The surface this antibody covers is mostly helical, with acidic side chains among hydrophobic ones, and it extends to the last residues of the target's sequence. The target is an MmcQ/YjbR family DNA-binding protein from Lacibacter luteus.

Target sequence: MISNKDFCAMLLSFAEVKEEPHFDKRSFRVKKKIVATLDELNQTACVKLTATEQSVYCLIDETIIKAVPNKWGLQGWTFIYLKKIKKNLLYDVIVSSYCSVAPRSLAQQYLK

Starting antibody Fv: VH: EVKLVESGGDLVKPGGSLKLSCAASGFTLSLLYESWVRQTPDKRLEWVATINNEVSDKYYPDSVKGRFTISRDNAKNTLYLQMSSLKSEDTAMYYCARNLLRTSPAIKYWGQGTTVTVSS VL: DIELTQSPSSLTVTAGEKVTMSCKSSQSLLDKKFGDDALTWYQQKPGQPPKLLIYWADNRLSGVPDRFTGSGSGRDFTLTISSVQAEDLAVYYCQNSNKEKFTFGAGTKLELK

Folding the sequences together gives this model.
């Protein structure tokens, strides 16, 4: 289980990630591109993954990581249920999302 | 569905060379680390090489460093293990392997293996 | 290098029994960043490659039956099968999950009477 506070701390630990409001949710961005959003009430995060990454993570545990059920899911948007996920899996997913939107020069440090 | 198929195992004399191949299907993305793991006749499992598909970094245990080279041909979606200066202790079933996660070395995907026998 | 000692080397049990097998590490496998233990369990049936069961000491992979449980921390780890079935006959290996250097235990062979 990952608290909203711990989720935010993890996101802000990534190079040049900044928090901004996003409608009724919180967003975490690098160079203005969304790495993740947080729905505090439901303790649910949303990240953008490539189609291949989304498929891989959903197969690990569909009760924890699940594609958004609408057209946004087809574009790679993926729910993460913070009540169920462990830190090591969450970090792996965030690295994938961060590296997909961040400049290569920033992303490289997370590829080892 | 991800499938890994090894080939190139053979009988060779000590000091010889051999190149193993691993054809992968169902993946075109370098999300995972790729590795070679061998199983010796006494059923022990030994890691022998890893490549990071994102940055092309390569890692080896001391037992094979300088003798084995891992490489990848992205166009063919094929992983290779070039083996030289082969010794009798290199006799094993060689598996192609892919990690489960980007940050975890746990191996989800294994091939069926190819047998290398080093005998005088 | 980290050595993994698995015990017992073999077990013979009756179907339905609870089975416990051990993996002891020469060094702590605790990952300082996340507080999780970098230990992995594999099952290998005759004529097959190893199959991933448990990663990070206690994370069961989707599709692995609930009867398989990983536990332990630091240097001492356990794989438990709550009610052994015939299909569970295999050799079980533990692995330290260090990214750059990883080693395997020698295995525990599980057999039915």
């Amino acid at each position: 289980m990952i608290s909203n506070k711990d989720f935010c701390a993890m996101l802000l630990s990534f190079a040049e990630v900044k928090e901004e409001p996003h409608f009724d949710k919180r967003s975490f961005r690098v160079k203005k591109k969304i790495v993740a959003t947080l729905d505090e009430l439901n303790q649910t995060a949303c990240v953008k993954l490539t189609a291949t990454e989304q498929s891989v993570y959903c197969l690990i545990d569909e009760t924890i990581i699940k594609a958004v059920p609408n057209k946004w899911g087809l574009q790679g948007w993926t729910f993460i249920y913070l009540k169920k996920i462990k830190k090591n899996l969450l970090y792996d997913v965030i690295v994938s999302s961060y590296c997909s939107v961040a400049p290569r020069s920033l992303a490289q440090q997370y590829l080892k | 569905e991800v499938k890994l198929v090894e080939s190139g195992g053979d009988l060779v004399k000590p000091g010889g060379s051999l190149k193993l191949s691993c054809a992968a299907s169902g993946f075109t993305l370098s999300l995972l680390y790729e590795s070679w793991v061998r199983q010796t006749p006494d059923k022990r499992l030994e890691w022998v090489a890893t490549i990071n598909n994102e940055v092309s970094d390569k890692y080896y245990p001391d037992s094979v460093k300088g003798r084995f080279t891992i490489s990848r041909d992205n166009a063919k979606n094929t992983l290779y293990l070039q083996m030289s200066s082969l010794k009798s202790e290199d006799t094993a079933m060689y598996y192609c392997a892919r990690n489960l996660l980007r940050t975890s070395p746990a191996i989800k995907y294994w091939g069926q293996g190819t047998t290398v026998t080093v005998s005088s | 290098d980290i050595e993994l000692t698995q015990s017992p080397s073999s077990l013979t049990v009756t179907a339905g029994e609870k089975v416990t097998m051990s993996c002891k590490s020469s060094q702590s496998l605790l990952d300082k960043k996340f507080g999780d233990d970098a230990l992995t369990w594999y099952q290998q049936k005759p004529g097959q490659p190893p199959k991933l069961l448990i990663y990070w000491a206690d994370n069961r992979l989707s599709g692995v039956p609930d009867r398989f449980t990983g536990s332990g921390s630091g240097r001492d780890f356990t794989l438990t099968i709550s009610s052994v079935q015939a299909e569970d006959l295999a050799v079980y290996y533990c692995q330290n999950s260090n990214k750059e250097k990883f080693t395997f235990g020698a295995g525990t062979k599980l057999e039915l009477k």

Residues are numbered sequentially along each chain, not by an antibody numbering scheme. All structures and effects here come from computation, and none was measured in an experiment. Each round edits the working design, the best so far, and is judged against it.

Q: What does heavy-chain L29V + L31E, in CDR-H1, do to the starting design?

A: Computed binding stays about the same, so neither edit is kept. L29 only grazes target T52 and E53, while valine settles against target E53, V56 and Y57, to no evident benefit. Position 31 makes no lasting contact as either leucine or glutamate.

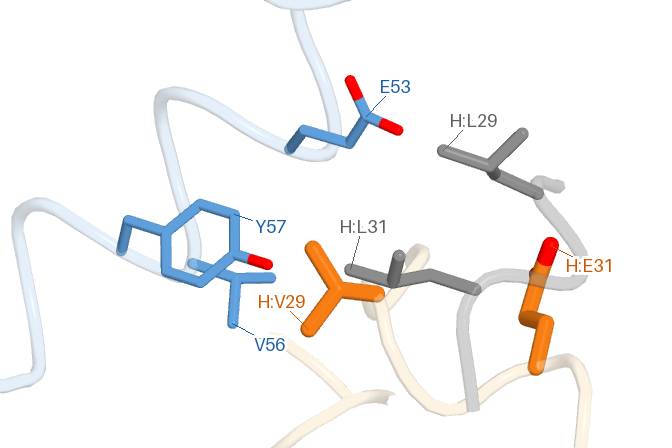
Heavy-chain L29V + L31E near target E53, V56 and Y57, with the old binder laid onto the new pose, old side chains gray, new ones orange and target residues blue. The close-ups each come from a single predicted structure, whose polar contacts are dashed; the discussion ignores those that don't recur across predictions.

Q: How does heavy-chain N52D, in CDR-H2, fare?

A: It is predicted to diminish binding sharply and is dropped. N52 hydrogen-bonds to the backbone of target L111, and with aspartate no reliable bound structure emerges. Asparagine can donate a hydrogen bond and charged aspartate cannot, which may be the difference.

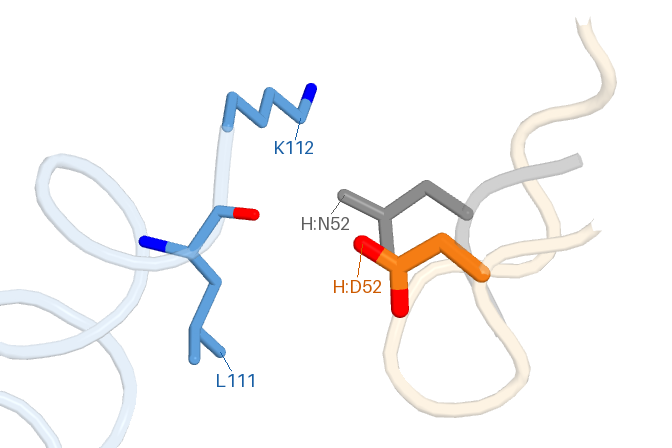
Heavy-chain N52D with target L111 and K112.

Q: What about heavy-chain Y33D, in CDR-H1?

A: This is expected to be a far weaker binder, and it is set aside. Y33 only brushes target L111 and K112, yet the variant cannot be placed on the target with confidence. So faint a contact explains little, though negative charge may be unwelcome near the target's tail.

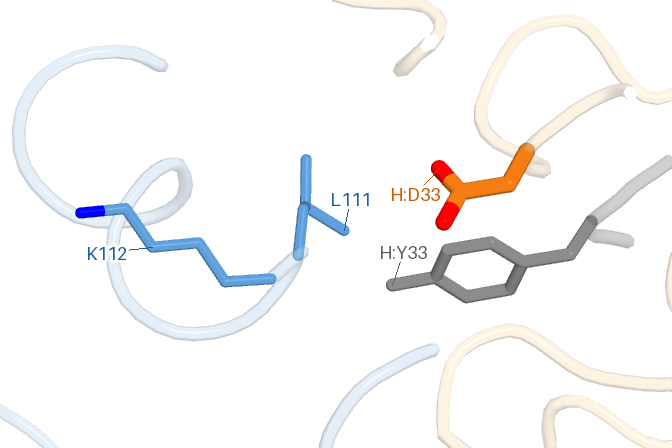
Heavy-chain Y33D beside target L111 and K112.

Q: What happens with heavy-chain Y33R + light-chain N59S?

A: Computed binding goes up, and this becomes the working design. In CDR-L2, N59 rests against target K86, whereas the smaller serine hydrogen-bonds to it. R33 only skims target K112, and heavy-chain T103 loses its packing on target Y91. The new hydrogen bond may contribute, but the edits are not tested apart.

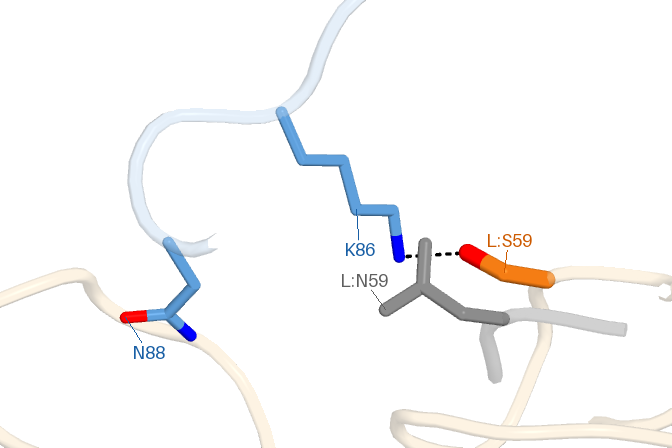
Light-chain N59S with target K86 and N88.

Q: Does heavy-chain L32R + light-chain N98L change anything?

A: The pair is expected to help, and both edits are carried forward. L32, in CDR-H1, has no steady partner, but the long, positive arginine forms a salt bridge with target E53. Light-chain position 98, in CDR-L3, has no regular contact before or after. Heavy-chain T103 regains target Y91, while heavy-chain L101 slips off target Y57 and I60. The salt bridge is a plausible cause, though N98L could act indirectly.

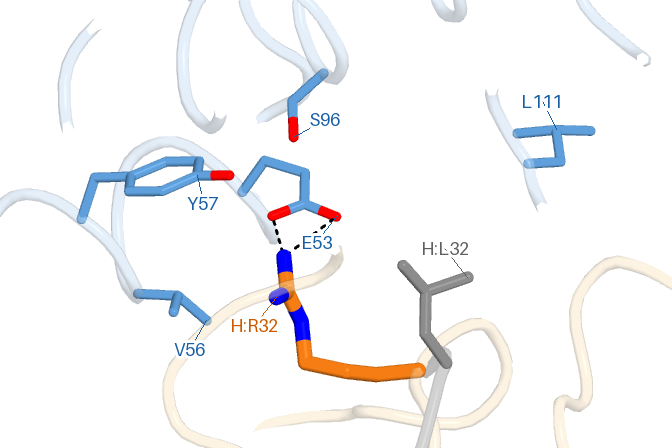
Heavy-chain L32R among target E53, V56, Y57, S96 and L111.

Q: What follows from heavy-chain T103N + light-chain D36L?

A: Predicted binding goes down, so the working design stands. At position 103 in CDR-H3, asparagine keeps threonine's hydrogen bonds to target D92 but loses its packing on target Y91 and D92, perhaps for lack of a methyl group. In CDR-L1, leucine still lies against target N88 but cannot make aspartate's hydrogen bond to it. Either loss could matter.

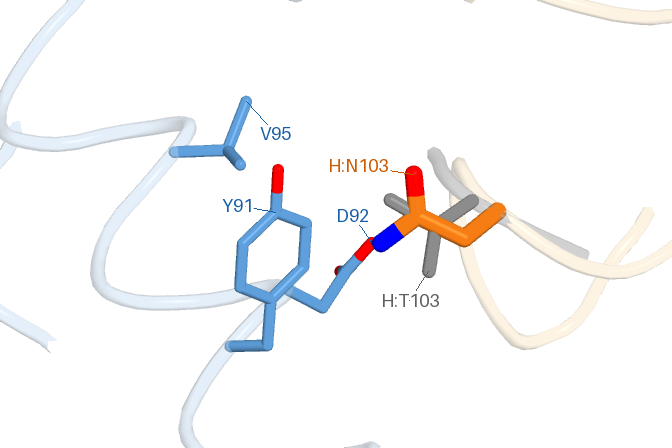
Heavy-chain T103N with target Y91, D92 and V95.

Q: How does heavy-chain N52D do in the present working design?

A: It is expected to hurt and is not kept. The hydrogen bond to the backbone of target L111 disappears, leaving aspartate in only glancing contact with target L111 and K112. Neighbouring heavy-chain V55 shifts from target L111 to K112. This fits a need for a donor at position 52.

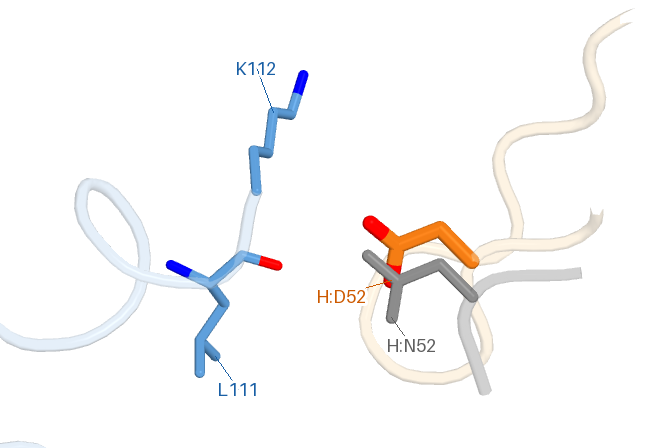
Heavy-chain N52D next to target L111 and K112.

Q: What is the effect of heavy-chain R102P, in CDR-H3?

A: It is predicted to boost binding and joins the working design. Arginine makes a salt bridge with target E53, a backbone hydrogen bond to target D92 and a hydrogen bond to target S96. Proline gives these up and packs against target D92 and V95.

Elsewhere, heavy-chain L31 gains packing on target L111, heavy-chain L101 returns to target Y57, and heavy-chain E54 forms a salt bridge with target R104, although some other packing is lost. Proline's ring may hold the loop in a suitable shape, and with heavy-chain R32 already paired to target E53, another arginine may be dispensable.

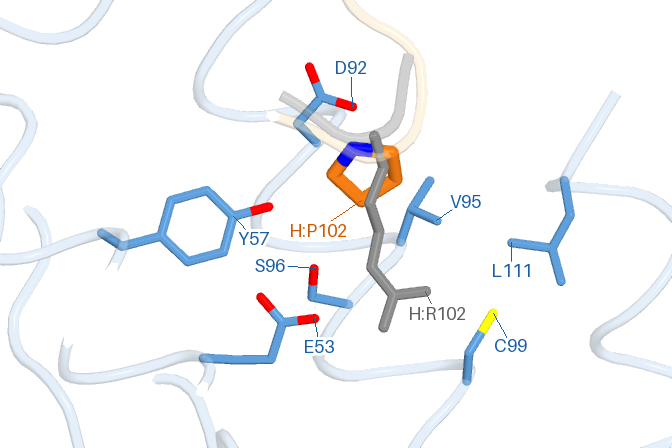
Heavy-chain R102P among target E53, Y57, D92, V95, S96, C99 and L111.

Q: What comes of heavy-chain P102R + light-chain K101P?

A: The result is expected to be a weaker binder and is discarded. Arginine recovers its bonds to target E53, D92 and S96 in place of proline's packing. However, heavy-chain L31 leaves target L111, and backbone hydrogen bonds break between heavy-chain S104 and target D92 and between light-chain S62 and target L59. Light-chain position 101, in CDR-L3, has no stable contact either way, so its share is unclear.

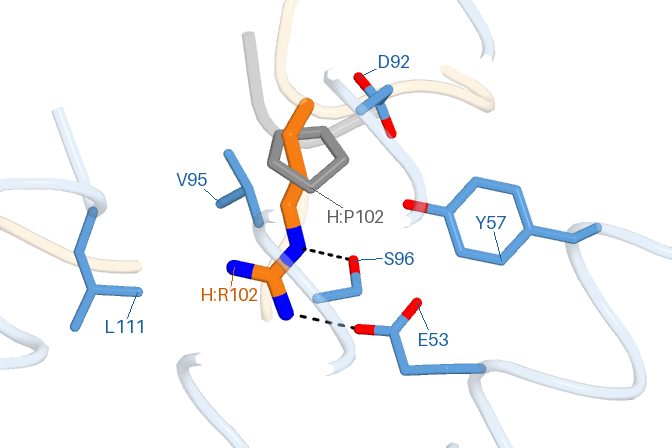
Heavy-chain P102R with target E53, Y57, D92, V95, S96 and L111.

Q: And heavy-chain N53A + P102R?

A: Computed binding goes down, and the working design is unchanged. N53, in CDR-H2, has no steady contact, and alanine only grazes target K112. R102 again trades packing for polar bonds, while heavy-chain L31 moves from target L111 to T52, heavy-chain N52 loses its hydrogen bond, and heavy-chain L101 leaves target I60. Arginine at 102 may cost its neighbours more than it earns, though N53A could contribute.

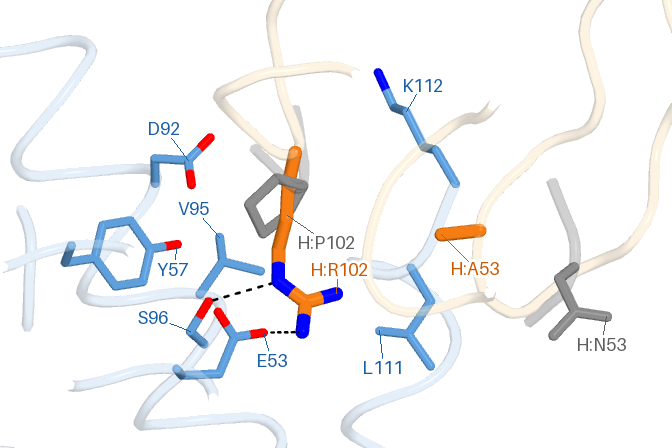
Heavy-chain P102R + N53A with target E53, Y57, D92, V95, S96, L111 and K112.

Q: Where does heavy-chain L31E + P105Y lead?

A: The pair is predicted to diminish binding greatly and is left behind. L31 now packs on target C99 and L111, whereas glutamate sits near the like charge of target E53. Position 105, in CDR-H3, has no lasting contact with either side chain, but hydrogen bonds from heavy-chain N52, E54 and S104 are lost.

L31E also appears in the first round, with no net change, when L31 has no packing to lose. Its cost may therefore depend on context, or removing P105 may reshape CDR-H3.

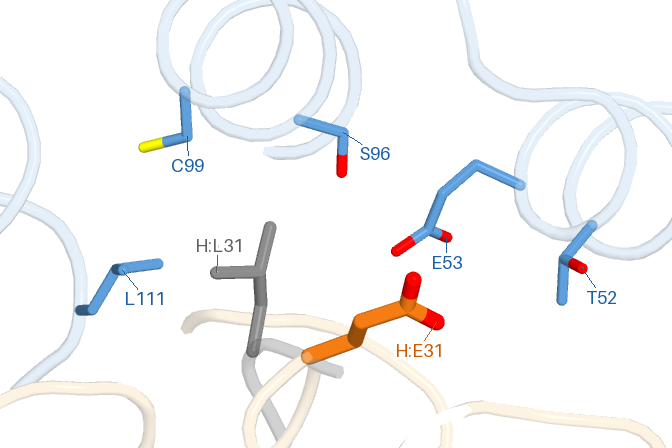
Heavy-chain L31E near target T52, E53, S96, C99 and L111.

Q: What does heavy-chain S30R + V55A bring?

A: Predicted binding is essentially unchanged, and the edits are not adopted. Position 30, in CDR-H1, only brushes target E53 as serine or arginine, so the added charge makes no salt bridge. In CDR-H2, alanine loses valine's packing on target Q108, and hydrogen bonds from heavy-chain N52 and E54 also go. The contacts do not explain why these losses cost so little.

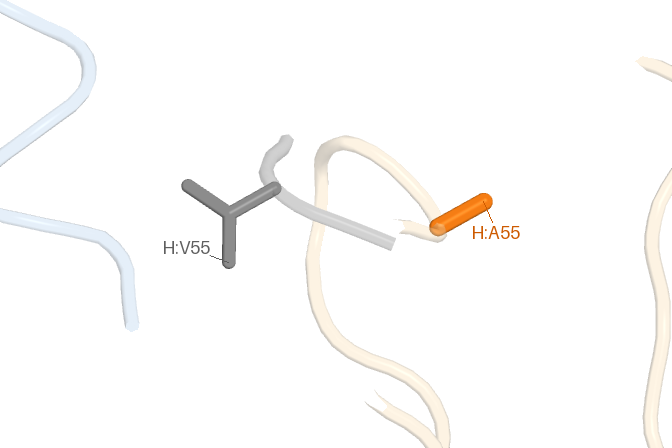
Heavy-chain V55A, with the old binder laid onto the new pose and no target residue close enough to draw.

Q: How does heavy-chain F27Y + L31A, in CDR-H1, turn out?

A: It is expected to hurt badly and is dropped. F27 packs on target T52, and L31 on target C99 and L111, but the variant yields no dependable complex. The added hydroxyl may fit poorly, or alanine may be too short to fill leucine's place.

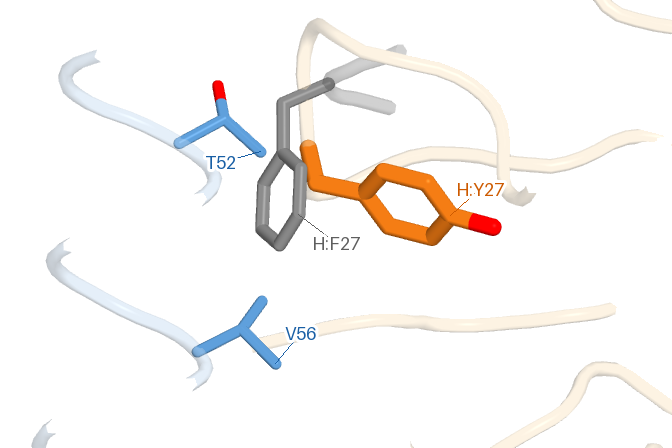
Heavy-chain F27Y with target T52 and V56.

Q: With proline at heavy-chain 102, what does heavy-chain N52D do?

A: Computed binding goes down, so asparagine stays. Aspartate again loses the bond to the backbone of target L111 and hardly meets target L111 or K112. Heavy-chain R33 also loses the hydrogen bond it now makes to the backbone of target K112. The same direction in different backgrounds suggests a real preference in the model for the neutral amide.

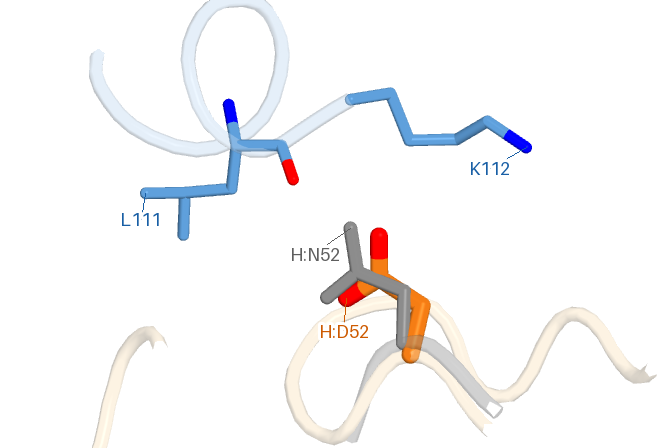
Heavy-chain N52D alongside target L111 and K112.

Q: What is the outcome of heavy-chain R32Y + L101G?

A: This is expected to be a much weaker binder and is not carried forward. No trustworthy bound arrangement is found. Tyrosine cannot replace R32's salt bridge with target E53, and glycine has no side chain to match L101's packing on target Y57, I60 and D92. Either edit could be responsible.

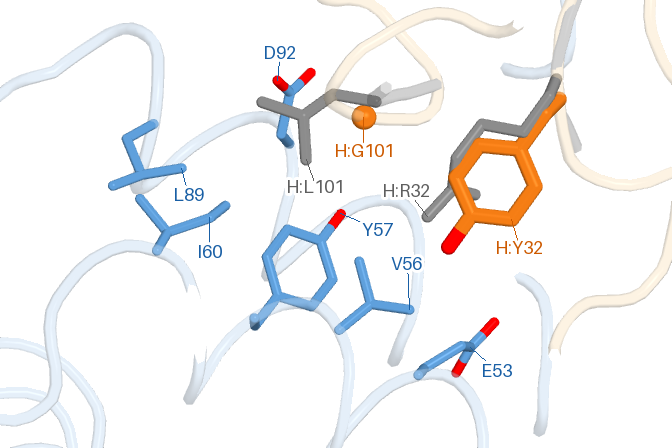
Heavy-chain R32Y + L101G with target E53, V56, Y57, I60, L89 and D92.

Q: What about light-chain F34Y + W56S?

A: Computed binding goes down steeply, and the working design stays. F34, in CDR-L1, nestles among target M10, K87, N88 and Y91, while W56, in CDR-L2, lies against target N88. The variant's position on the target is too uncertain to read. A hydroxyl may crowd the phenylalanine's site, or serine may leave a gap where the large tryptophan ring sits.

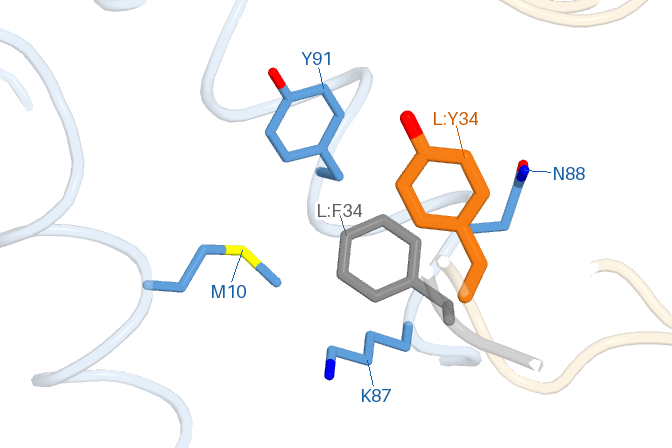
Light-chain F34Y among target M10, K87, N88 and Y91.

The best design overall comes from the eighth round and carries heavy-chain L32R + Y33R + R102P and light-chain N59S + N98L. It is expected to be a far stronger binder than the start, and its interface is modelled with confidence.

Final sequence: VH: EVKLVESGGDLVKPGGSLKLSCAASGFTLSLRRESWVRQTPDKRLEWVATINNEVSDKYYPDSVKGRFTISRDNAKNTLYLQMSSLKSEDTAMYYCARNLLPTSPAIKYWGQGTTVTVSS VL: DIELTQSPSSLTVTAGEKVTMSCKSSQSLLDKKFGDDALTWYQQKPGQPPKLLIYWADSRLSGVPDRFTGSGSGRDFTLTISSVQAEDLAVYYCQNSLKEKFTFGAGTKLELK

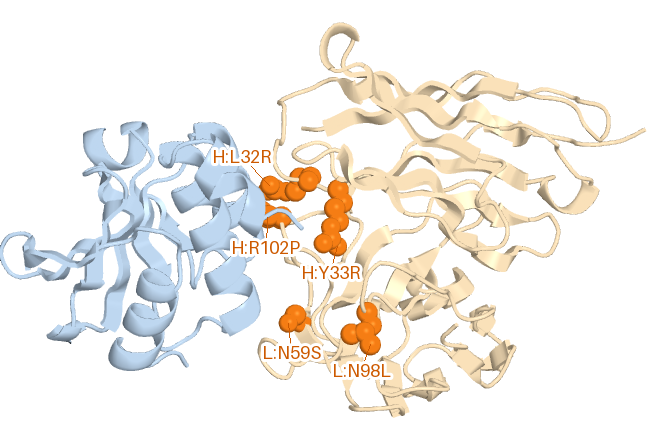
The whole final complex, with the target pale blue, the binder pale orange and side chains that differ from the start as orange spheres.

For this target, the predictions favor a compact CDR-H3 against the helices: leucine at heavy-chain 101 on target Y57 and I60, proline at 102 on target D92 and V95, and small hydroxyl side chains at 103 and 104 bonding to target D92. Around it, they favor arginine at heavy-chain 32 for target E53, leucine at 31 for target C99 and L111, and hydrogen-bond donors at 33 and 52 for the backbone of the target's tail. On the light chain, the favored design has aromatic rings at 34 and 56 around target N88, and polar side chains at 36, 58 and 59 for target N88 and K86.

The clearest preferences, from single edits, are for proline over arginine at heavy-chain 102 once R32 is present, and against aspartate at heavy-chain 33 or 52. Paired edits also caution against an acid near target E53, shrinking the large hydrophobic side chains, and turning the contacting phenylalanines into tyrosines.